Side-chain substitutions in a nanobody against a DUF4440 protein

The target was a DUF4440 domain-containing protein from the fungal family Aspergillaceae. Its site combined strands, loops and a stretch of helix, with nonpolar side chains lying near charged ones.

Target sequence: MDPAEIKACERKTWDALCKSGSSLIPLLAEDSIMLFPGGMTLSKHSTPSLESVLTSEMFVPWQKYTISEDEVRFLDSQATSALITYRVVAERPGEENPIVFQALCSSTWRKSNQPQRDSGQWEMVSHQQTPI

Starting binder, a 120-residue nanobody: EVQLVESGGGLVQPGRSLTLSCAASGFTISKYYMGWYRQAPGKQRELVAAISGDLKLYIDSVRGRFTISRDNAKNSIYLQMNSLRPEDTALYYCARGRYLGFDSSAVKYWGQGTQVTVSS

Modelled complex:
């Protein structure tokens, strides 16, 4: 079991969010659920949908981020599901000064359920942020 | 200068409705994310609803009961609050942001607030 693979997957999501909200979408499971600060649950089926929020003008890319204290736990003996927990510090543009966001985060990852050998692609099933 | 003036708060019984209004001046609201936040005693200010373009967002506890709307001609936003509950009691603030911030740290411009009290 290699935790570095899951840590790389998580960094890919933050790298995507530094480009655009739409860049995150290919990394998400079809049944993904996002639990955002303020009591907001977003999914493919929520109103508004997670995709519409990510692609809206309300989404502003992060300028930079730092992940620390990242720990991975594989949830099964075949390493097809994993939990990652970590701390993030991220910045995005404000009206006068950059806005700094700090949170404790968790994400759940699942291997793709494709029948072929190249089905080892990980997809994010859930993500939760607790601001600090 | 940027100004946000909230109105429409009051004392109401549970299950009743209120409409909050926020008149903005010094900027054009259609160019910004606009939102309603609330602060109950002893709690942090929390997002309630936000609007940008055609997109409307609500926290889970108010979804289906509250409706945010915007009137660009009057440079104003509104919050229709239906089926009010005692836990909706709070000071309600109108806010301008550049983008969706899930907590209040992303907001620079606030109104003075309007009190909503829901009690029997």
């Amino acid at each position: 079991m290699d935790p570095a693979e899951i840590k790389a997957c998580e960094r890919k999501t933050w790298d995507a969010l530094c480009k655009s909200g739409s860049s995150l979408i290919p990394l998400l499971a079809e049944d993904s659920i996002m639990l955002f600060p303020g009591g907001m649950t977003l999914s493919k089926h929520s109103t508004p949908s997670l995709e519409s929020v990510l692609t809206s003008e309300m989404f502003v890319p992060w300028q930079k981020y730092t992940i620390s204290e990242d720990e991975v736990r594989f949830l099964d003996s075949q390493a097809t599901s994993a939990l990652i927990t970590y701390r993030v510090v991220a910045e995005r543009p404000g009206e006068e000064n950059p806005i700094v966001f700090q949170a404790l985060c968790s994400s759940t990852w699942r291997k793709s359920n494709q029948p072929q050998r190249d089905s080892g692609q990980w997809e994010m099933v859930s993500h939760q942020q607790t601001p600090i | 200068e940027v100004q946000l003036v909230e109105s429409g708060g009051g004392l109401v019984q549970p299950g009743r409705s209120l409409t909050l209004s926020c008149a903005a001046s010094g900027f054009t609201i259609s160019k910004y994310y606009m939102g309603w936040y609330r602060q109950a005693p002893g709690k942090q200010r929390e997002l309630v609803a936000a609007i940008s373009g055609d997109l409307k967002l609500y926290i889970d506890s108010v979804r289906g009961r509250f409706t945010i709307s915007r009137d660009n001609a009057k440079n104003s936003i509104y919050l229709q609050m239906n089926s009010l509950r005692p836990e909706d009691t709070a000071l309600y603030y109108c806010a301008r942001g550049r983008y969706l911030g899930f907590d209040s740290s992303a907001v620079k411009y606030w109104g003075q607030g309007t009190q909503v009290t829901v009690s029997s």

All structures and binding effects described here were predicted by computation, and none was measured. Numbering runs sequentially along each chain and follows no antibody scheme.

At the start, the binder's CDR2 and CDR3 loops covered target Phe36, Met40, Pro48 and Met58, while CDR3 also formed salt bridges with target Glu95 and Glu96. This design was the initial running best, and each variant was built on the running best of the time.

The first variant had methionine in place of Gly97, a CDR3 residue with no lasting target contact. The modelled interaction got weaker. No reliable pose emerged, but the loop may have needed glycine's small size or backbone freedom.

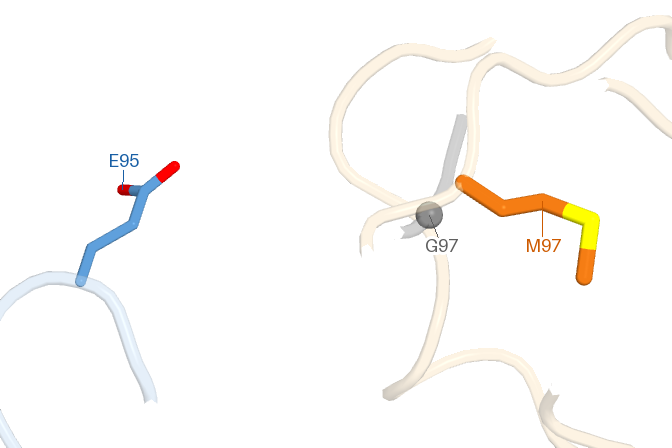
Methionine in place of binder Gly97 near target Glu95, with the old side chain gray, the new one orange and target residues blue. Each close-up shows one of several predicted models, with close polar atoms joined by dashes; the description keeps to bonds found in a majority of the models.

The next carried threonine in place of Ile51 and tryptophan in place of Ile59 in CDR2, with tryptophan in place of Ser105 and arginine in place of Lys108 in CDR3. The old residues had, respectively, grazed target Met58, rested on Gly38, grazed Ile99 and formed a salt bridge with Glu96. Together the substitutions weakened the modelled interaction. The binder's placement was uncertain, though two bulky tryptophans may have been hard to accommodate.

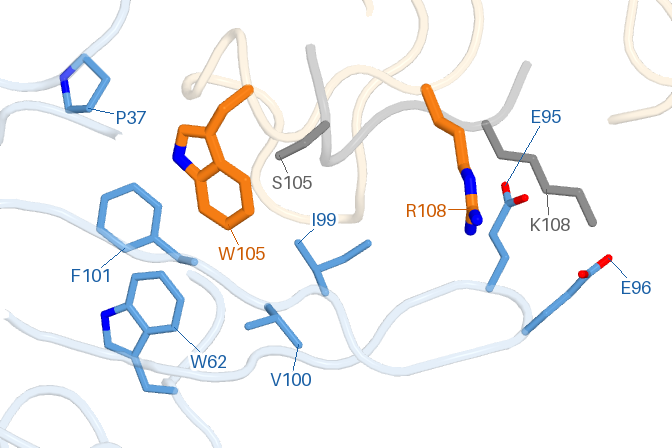
Tryptophan in place of binder Ser105 and arginine in place of Lys108, with target Glu96, Ile99 and Phe101.

Valine in place of Ile51 was then combined with three CDR3 substitutions: leucine in place of Arg98, phenylalanine in place of Leu100 and threonine in place of Asp103. Leu100 had lain against target Met58 and shared a backbone hydrogen bond with it, while the others made only glancing contacts. A weaker modelled interaction resulted, with no dependable structure to explain it.

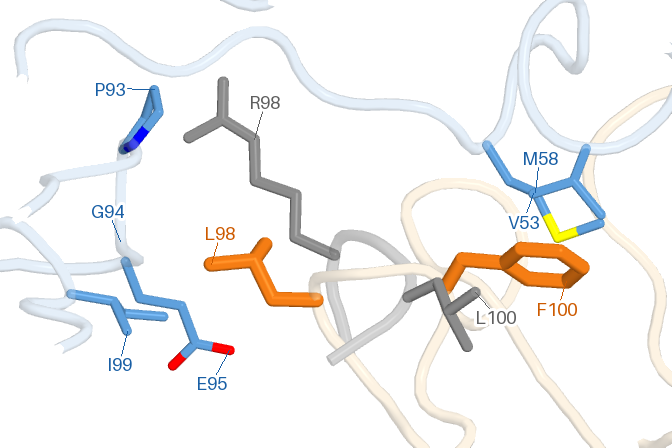
Phenylalanine in place of binder Leu100 and leucine in place of Arg98, with target Val53, Met58 and Glu95.

Another variant had threonine in place of Ile59, lysine in place of Gly97 and isoleucine in place of Phe102, whose ring in CDR3 had covered target Phe36, Pro37 and Met40. The modelled interaction lost strength. The new contacts could not be established, but losing the ring and crowding position 97 were both plausible causes.

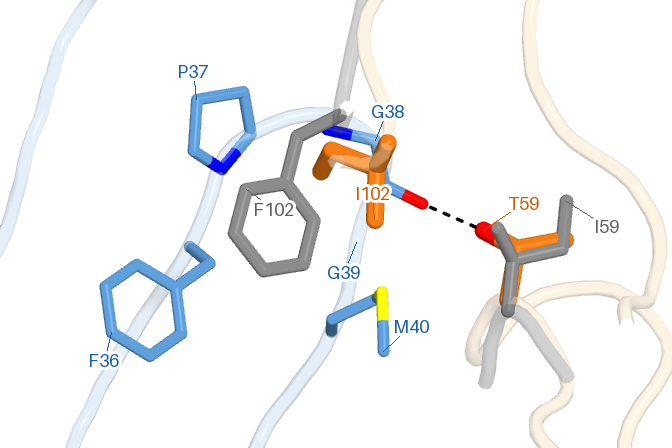
Isoleucine in place of binder Phe102 and threonine in place of Ile59, with target Phe36 through Met40.

Methionine in place of Tyr99 changed a CDR3 residue that had leaned on target Val60, Arg92 and Ile99. This made the modelled interaction weaker and left the pose unresolved. A flexible chain was perhaps a poor replacement for a broad, rigid ring.

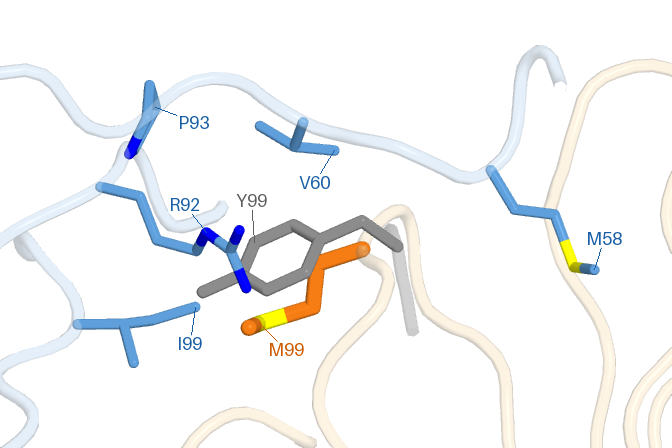
Methionine in place of binder Tyr99, with target Val60, Arg92 and Ile99.

Phenylalanine in place of Ile51 came with leucine in place of both Gly97 and Tyr109. Of these, only Tyr109, in CDR3, had made firm contact, with target Glu95. The modelled interaction weakened, and no trustworthy pose was found. The loss of Gly97 may again have contributed.

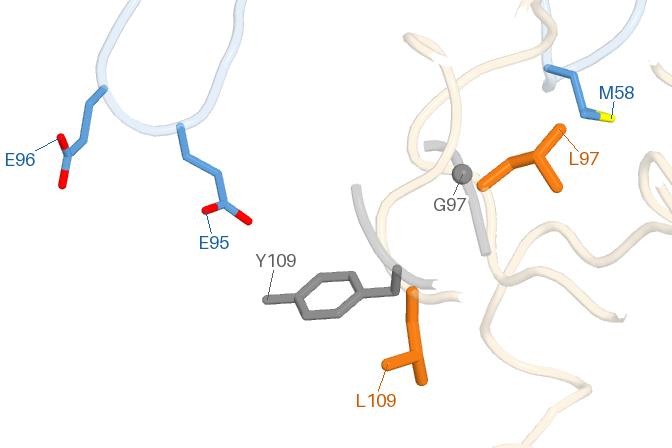
Leucine in place of binder Tyr109 and Gly97, with target Met58, Glu95 and Glu96.

The next variant had alanine in place of Ser52 and phenylalanine in place of both Leu57 and Tyr99. In CDR2, Ser52 had touched target Met58, and Leu57 had touched target Met40, Pro48 and Met58. The modelled interaction became much stronger, and this variant became the running best. Ala52 kept its predecessor's contact, Phe57 lay across target Met40, Pro48 and Val53, and Phe99 only brushed target Val60 and Arg92. A better nonpolar fit in CDR2 may have outweighed the backbone hydrogen bonds lost by framework Asp60, although no substitution was tested alone.

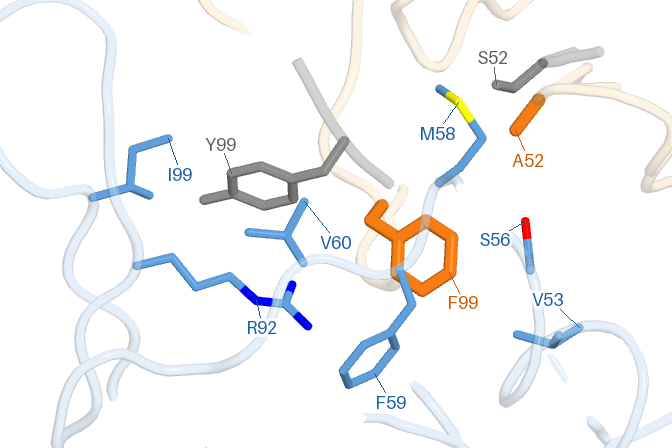
Phenylalanine in place of binder Tyr99 and alanine in place of Ser52, with target Met58, Val60 and Arg92.

Histidine in place of Gly101 added a side chain at a CDR3 position that had lacked steady contact. The modelled interaction grew far stronger, and the substitution was carried forward. His101 met target Pro37, Trp62 and Phe101. Nearby, binder Leu100 reached target Phe36, and binder Phe102 gained a backbone hydrogen bond with target Pro37. The new ring probably filled open space and helped seat the loop.

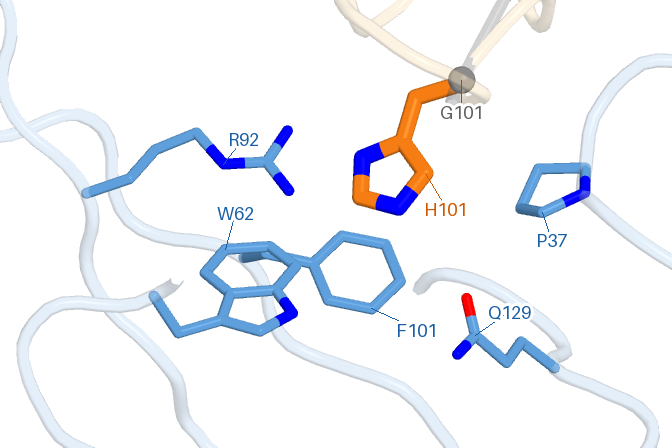
Histidine in place of binder Gly101, with target Pro37, Trp62 and Phe101.

Tyrosine in place of Phe99, glycine in place of His101 and alanine in place of Lys108 were tried together. In the running best, Phe99 now sat against target Val53, Met58 and Phe59, while Lys108 only skimmed target Glu95. The result was a much weaker modelled interaction. Tyr99 lay against target Phe101 instead, Gly101 scarcely reached target Pro37, and Ala108 had no steady partner. Tyrosine's hydroxyl may have suited the nonpolar patch poorly, but the three effects could not be separated.

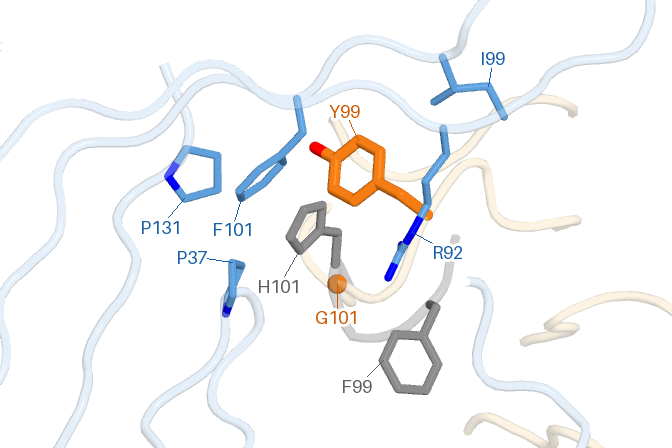
Tyrosine in place of binder Phe99 and glycine in place of His101, with the old binder overlaid on the new pose near target Pro37 and Phe101.

Leucine in place of Lys56 altered a CDR2 residue at the fringe of target Thr47 and Pro48. The modelled interaction was essentially unchanged, and the running best stood. Leucine made the same faint contacts, suggesting little role for this side chain.

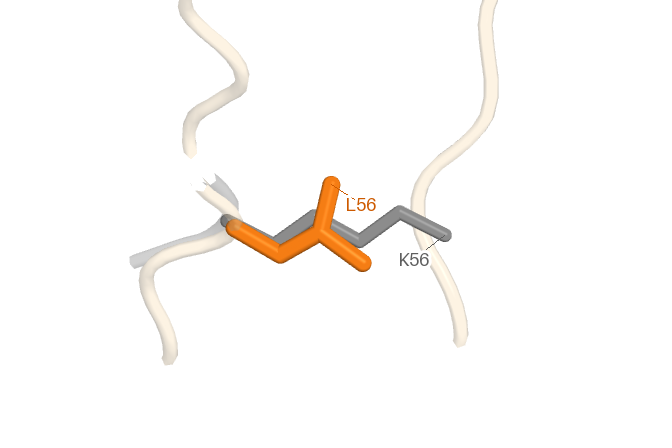
Leucine in place of binder Lys56, with no target residue close enough to draw.

A further variant had arginine in place of both Leu55 and Phe57, leucine in place of Arg96 and aspartate in place of Leu100. The CDR2 pair had covered the area around target Pro48 and Val53, Arg96 had formed a salt bridge with target Glu95, and Leu100 had touched target Phe36 and Val53. The modelled interaction weakened sharply. No credible pose remained, probably because charges now faced nonpolar surface and a salt bridge had been removed.

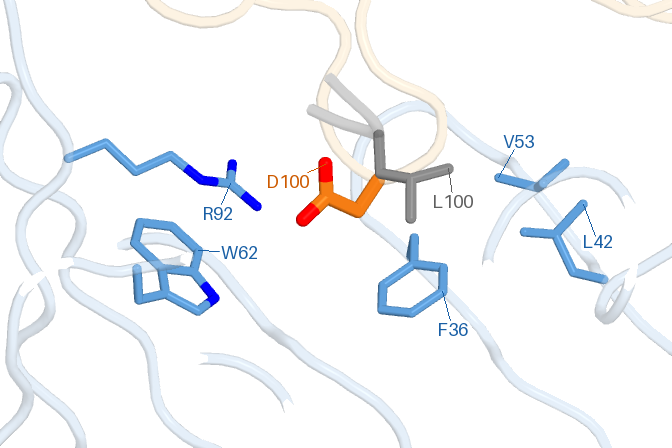
Aspartate in place of binder Leu100, with target Phe36, Leu42 and Val53.

Valine in place of Ile29 and methionine in place of Tyr33, both in CDR1, accompanied glycine in place of His101 and threonine in place of Ser104. Tyr33 had rested on target Met58 and His101 on target Pro37, Trp62 and Phe101, while the other two had no steady contact. The modelled interaction got stronger, and all four substitutions entered the running best. The new residues touched the target faintly at most, so their own contacts did not explain the gain. Elsewhere, binder Tyr32 gained a hydrogen bond to target Glu95 and binder Phe102 reached target Phe36, suggesting that the loops had resettled in a way that no longer needed histidine.

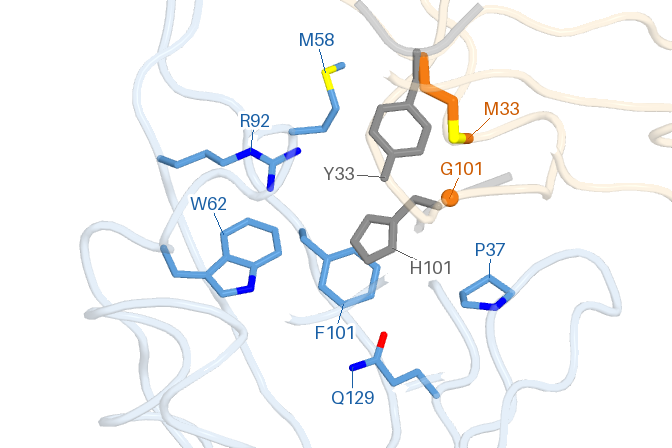
Glycine in place of binder His101 and methionine in place of Tyr33, with target Pro37, Met58 and Trp62.

Next came leucine in place of Phe57, glutamate in place of Arg98 and glycine in place of Phe99. Phe57 had spanned target Met40, Leu42, Pro48 and Val53, Arg98 had sat near the like-charged target Arg92, and Phe99 had covered target Val53, Met58 and Phe59. The modelled interaction was far weaker, and the binder could not be placed reliably. Losing two rings probably outweighed any relief of charge repulsion.

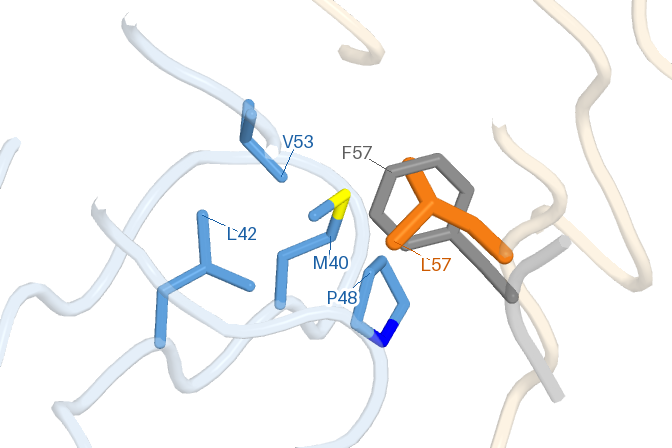
Leucine in place of binder Phe57, with target Met40, Leu42, Pro48 and Val53.

Leucine in place of Lys56 was also tried on this running best, where the lysine still grazed target Thr47 and Pro48. The modelled interaction stayed about level, and the substitution was not kept. Leucine's contacts were just as marginal.

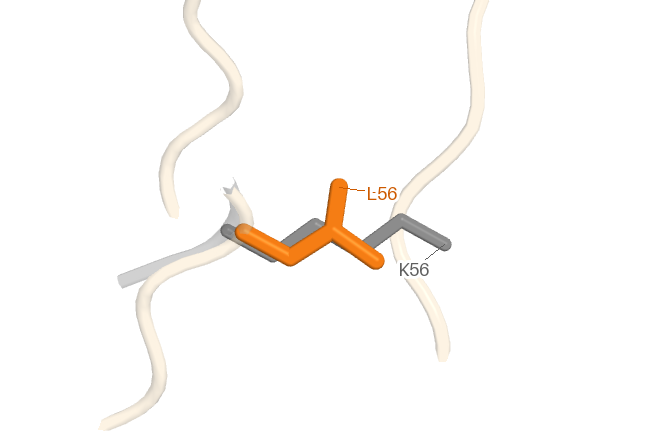
Leucine in place of binder Lys56, with no target residue within drawing range.

Asparagine in place of Lys108 changed a residue that by now formed a salt bridge with target Glu95. The modelled interaction became weaker. Asn108 found no steady partner, and hydrogen bonds from binder Tyr32 to target Glu95 and from binder Asp103 to target Pro37 disappeared. The shorter, neutral side chain apparently could not anchor this edge.

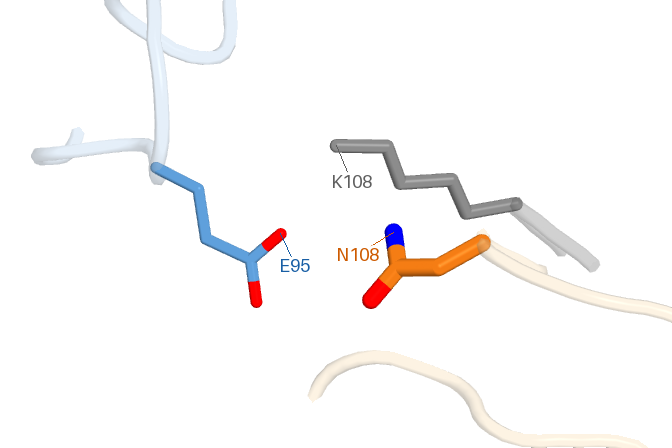
Asparagine in place of binder Lys108, with target Glu95.

Lysine in place of Tyr32 was combined with tryptophan in place of Leu55 and valine in place of Phe102. Tyr32 had bonded to target Glu95, Leu55 had fitted against target Pro48, Ser52 and Val53, and Phe102 had covered target Phe36, Gly38 and Met40. These substitutions greatly weakened the modelled interaction. Without a clear pose, crowding at position 55 and lost contacts at the other two remained only possible explanations.

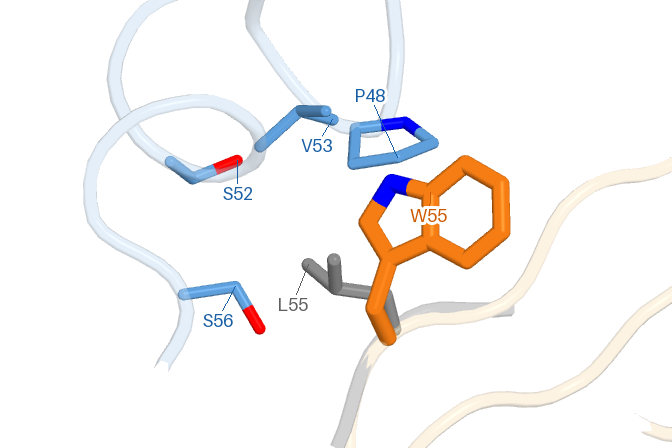
Tryptophan in place of binder Leu55, overlaid on the earlier pose beside target Pro48, Ser52 and Val53.

Another variant had tryptophan in place of Tyr32, methionine in place of Ala52 and leucine in place of Arg98, which had faced target Glu95, Met58 and Arg92, respectively. The modelled interaction got much weaker. Trp32 touched target Glu95 without a hydrogen bond, Met52 met target Val53 and Met58, and Leu98 met target Arg92 and Ile99. However, binder Phe99 lost target Met58, and binder Phe102 lost both target Phe36 and its backbone bond to Pro37. The added bulk may have displaced CDR3.

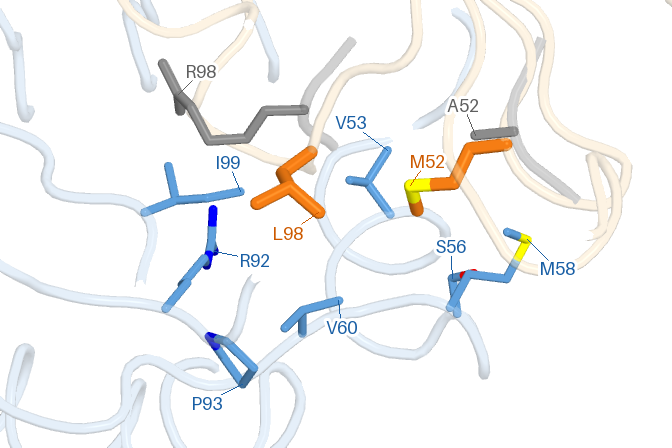
Leucine in place of binder Arg98 and methionine in place of Ala52, with target Val53, Met58, Arg92 and Ile99.

The best design overall differed from the start by Val29, Met33, Ala52, Phe57, Phe99 and Thr104. Its modelled interaction was far stronger than the starting one, and its interface was predicted with confidence.

Final sequence: EVQLVESGGGLVQPGRSLTLSCAASGFTVSKYMMGWYRQAPGKQRELVAAIAGDLKFYIDSVRGRFTISRDNAKNSIYLQMNSLRPEDTALYYCARGRFLGFDTSAVKYWGQGTQVTVSS

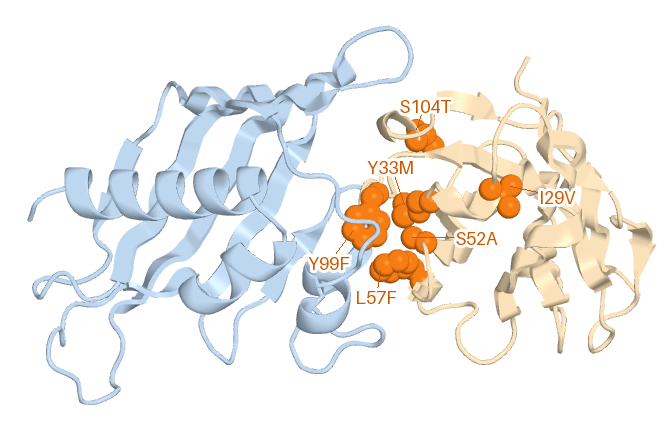
The final complex, with the target pale blue, the binder pale orange and side chains that differ from the start as orange spheres.

The predictions favored a binder with a nonpolar core. In CDR2, small Ala52 lay against target Met58, while aliphatic Leu55 and aromatic Phe57 covered the surface around target Pro48 and Val53. In CDR3, Phe99, Leu100 and Phe102 covered target Phe36, Met40, Val53, Met58 and Phe59, supported by backbone hydrogen bonds to target Pro37. At the polar edge, target Glu95 was best matched by positive Arg96 and Lys108 and hydrogen-bonding Tyr32, with only Lys108 tested alone.

Binder position 56 accepted lysine or leucine, and position 101 suited histidine or glycine depending on the other substitutions. The predictions disfavored enlarging Gly97 or removing the charge of Lys108. Mostly on the evidence of combined substitutions, they also disfavored charges in the core, extra bulk at binder positions 52 and 55, and loss of the rings at 57, 99 and 102.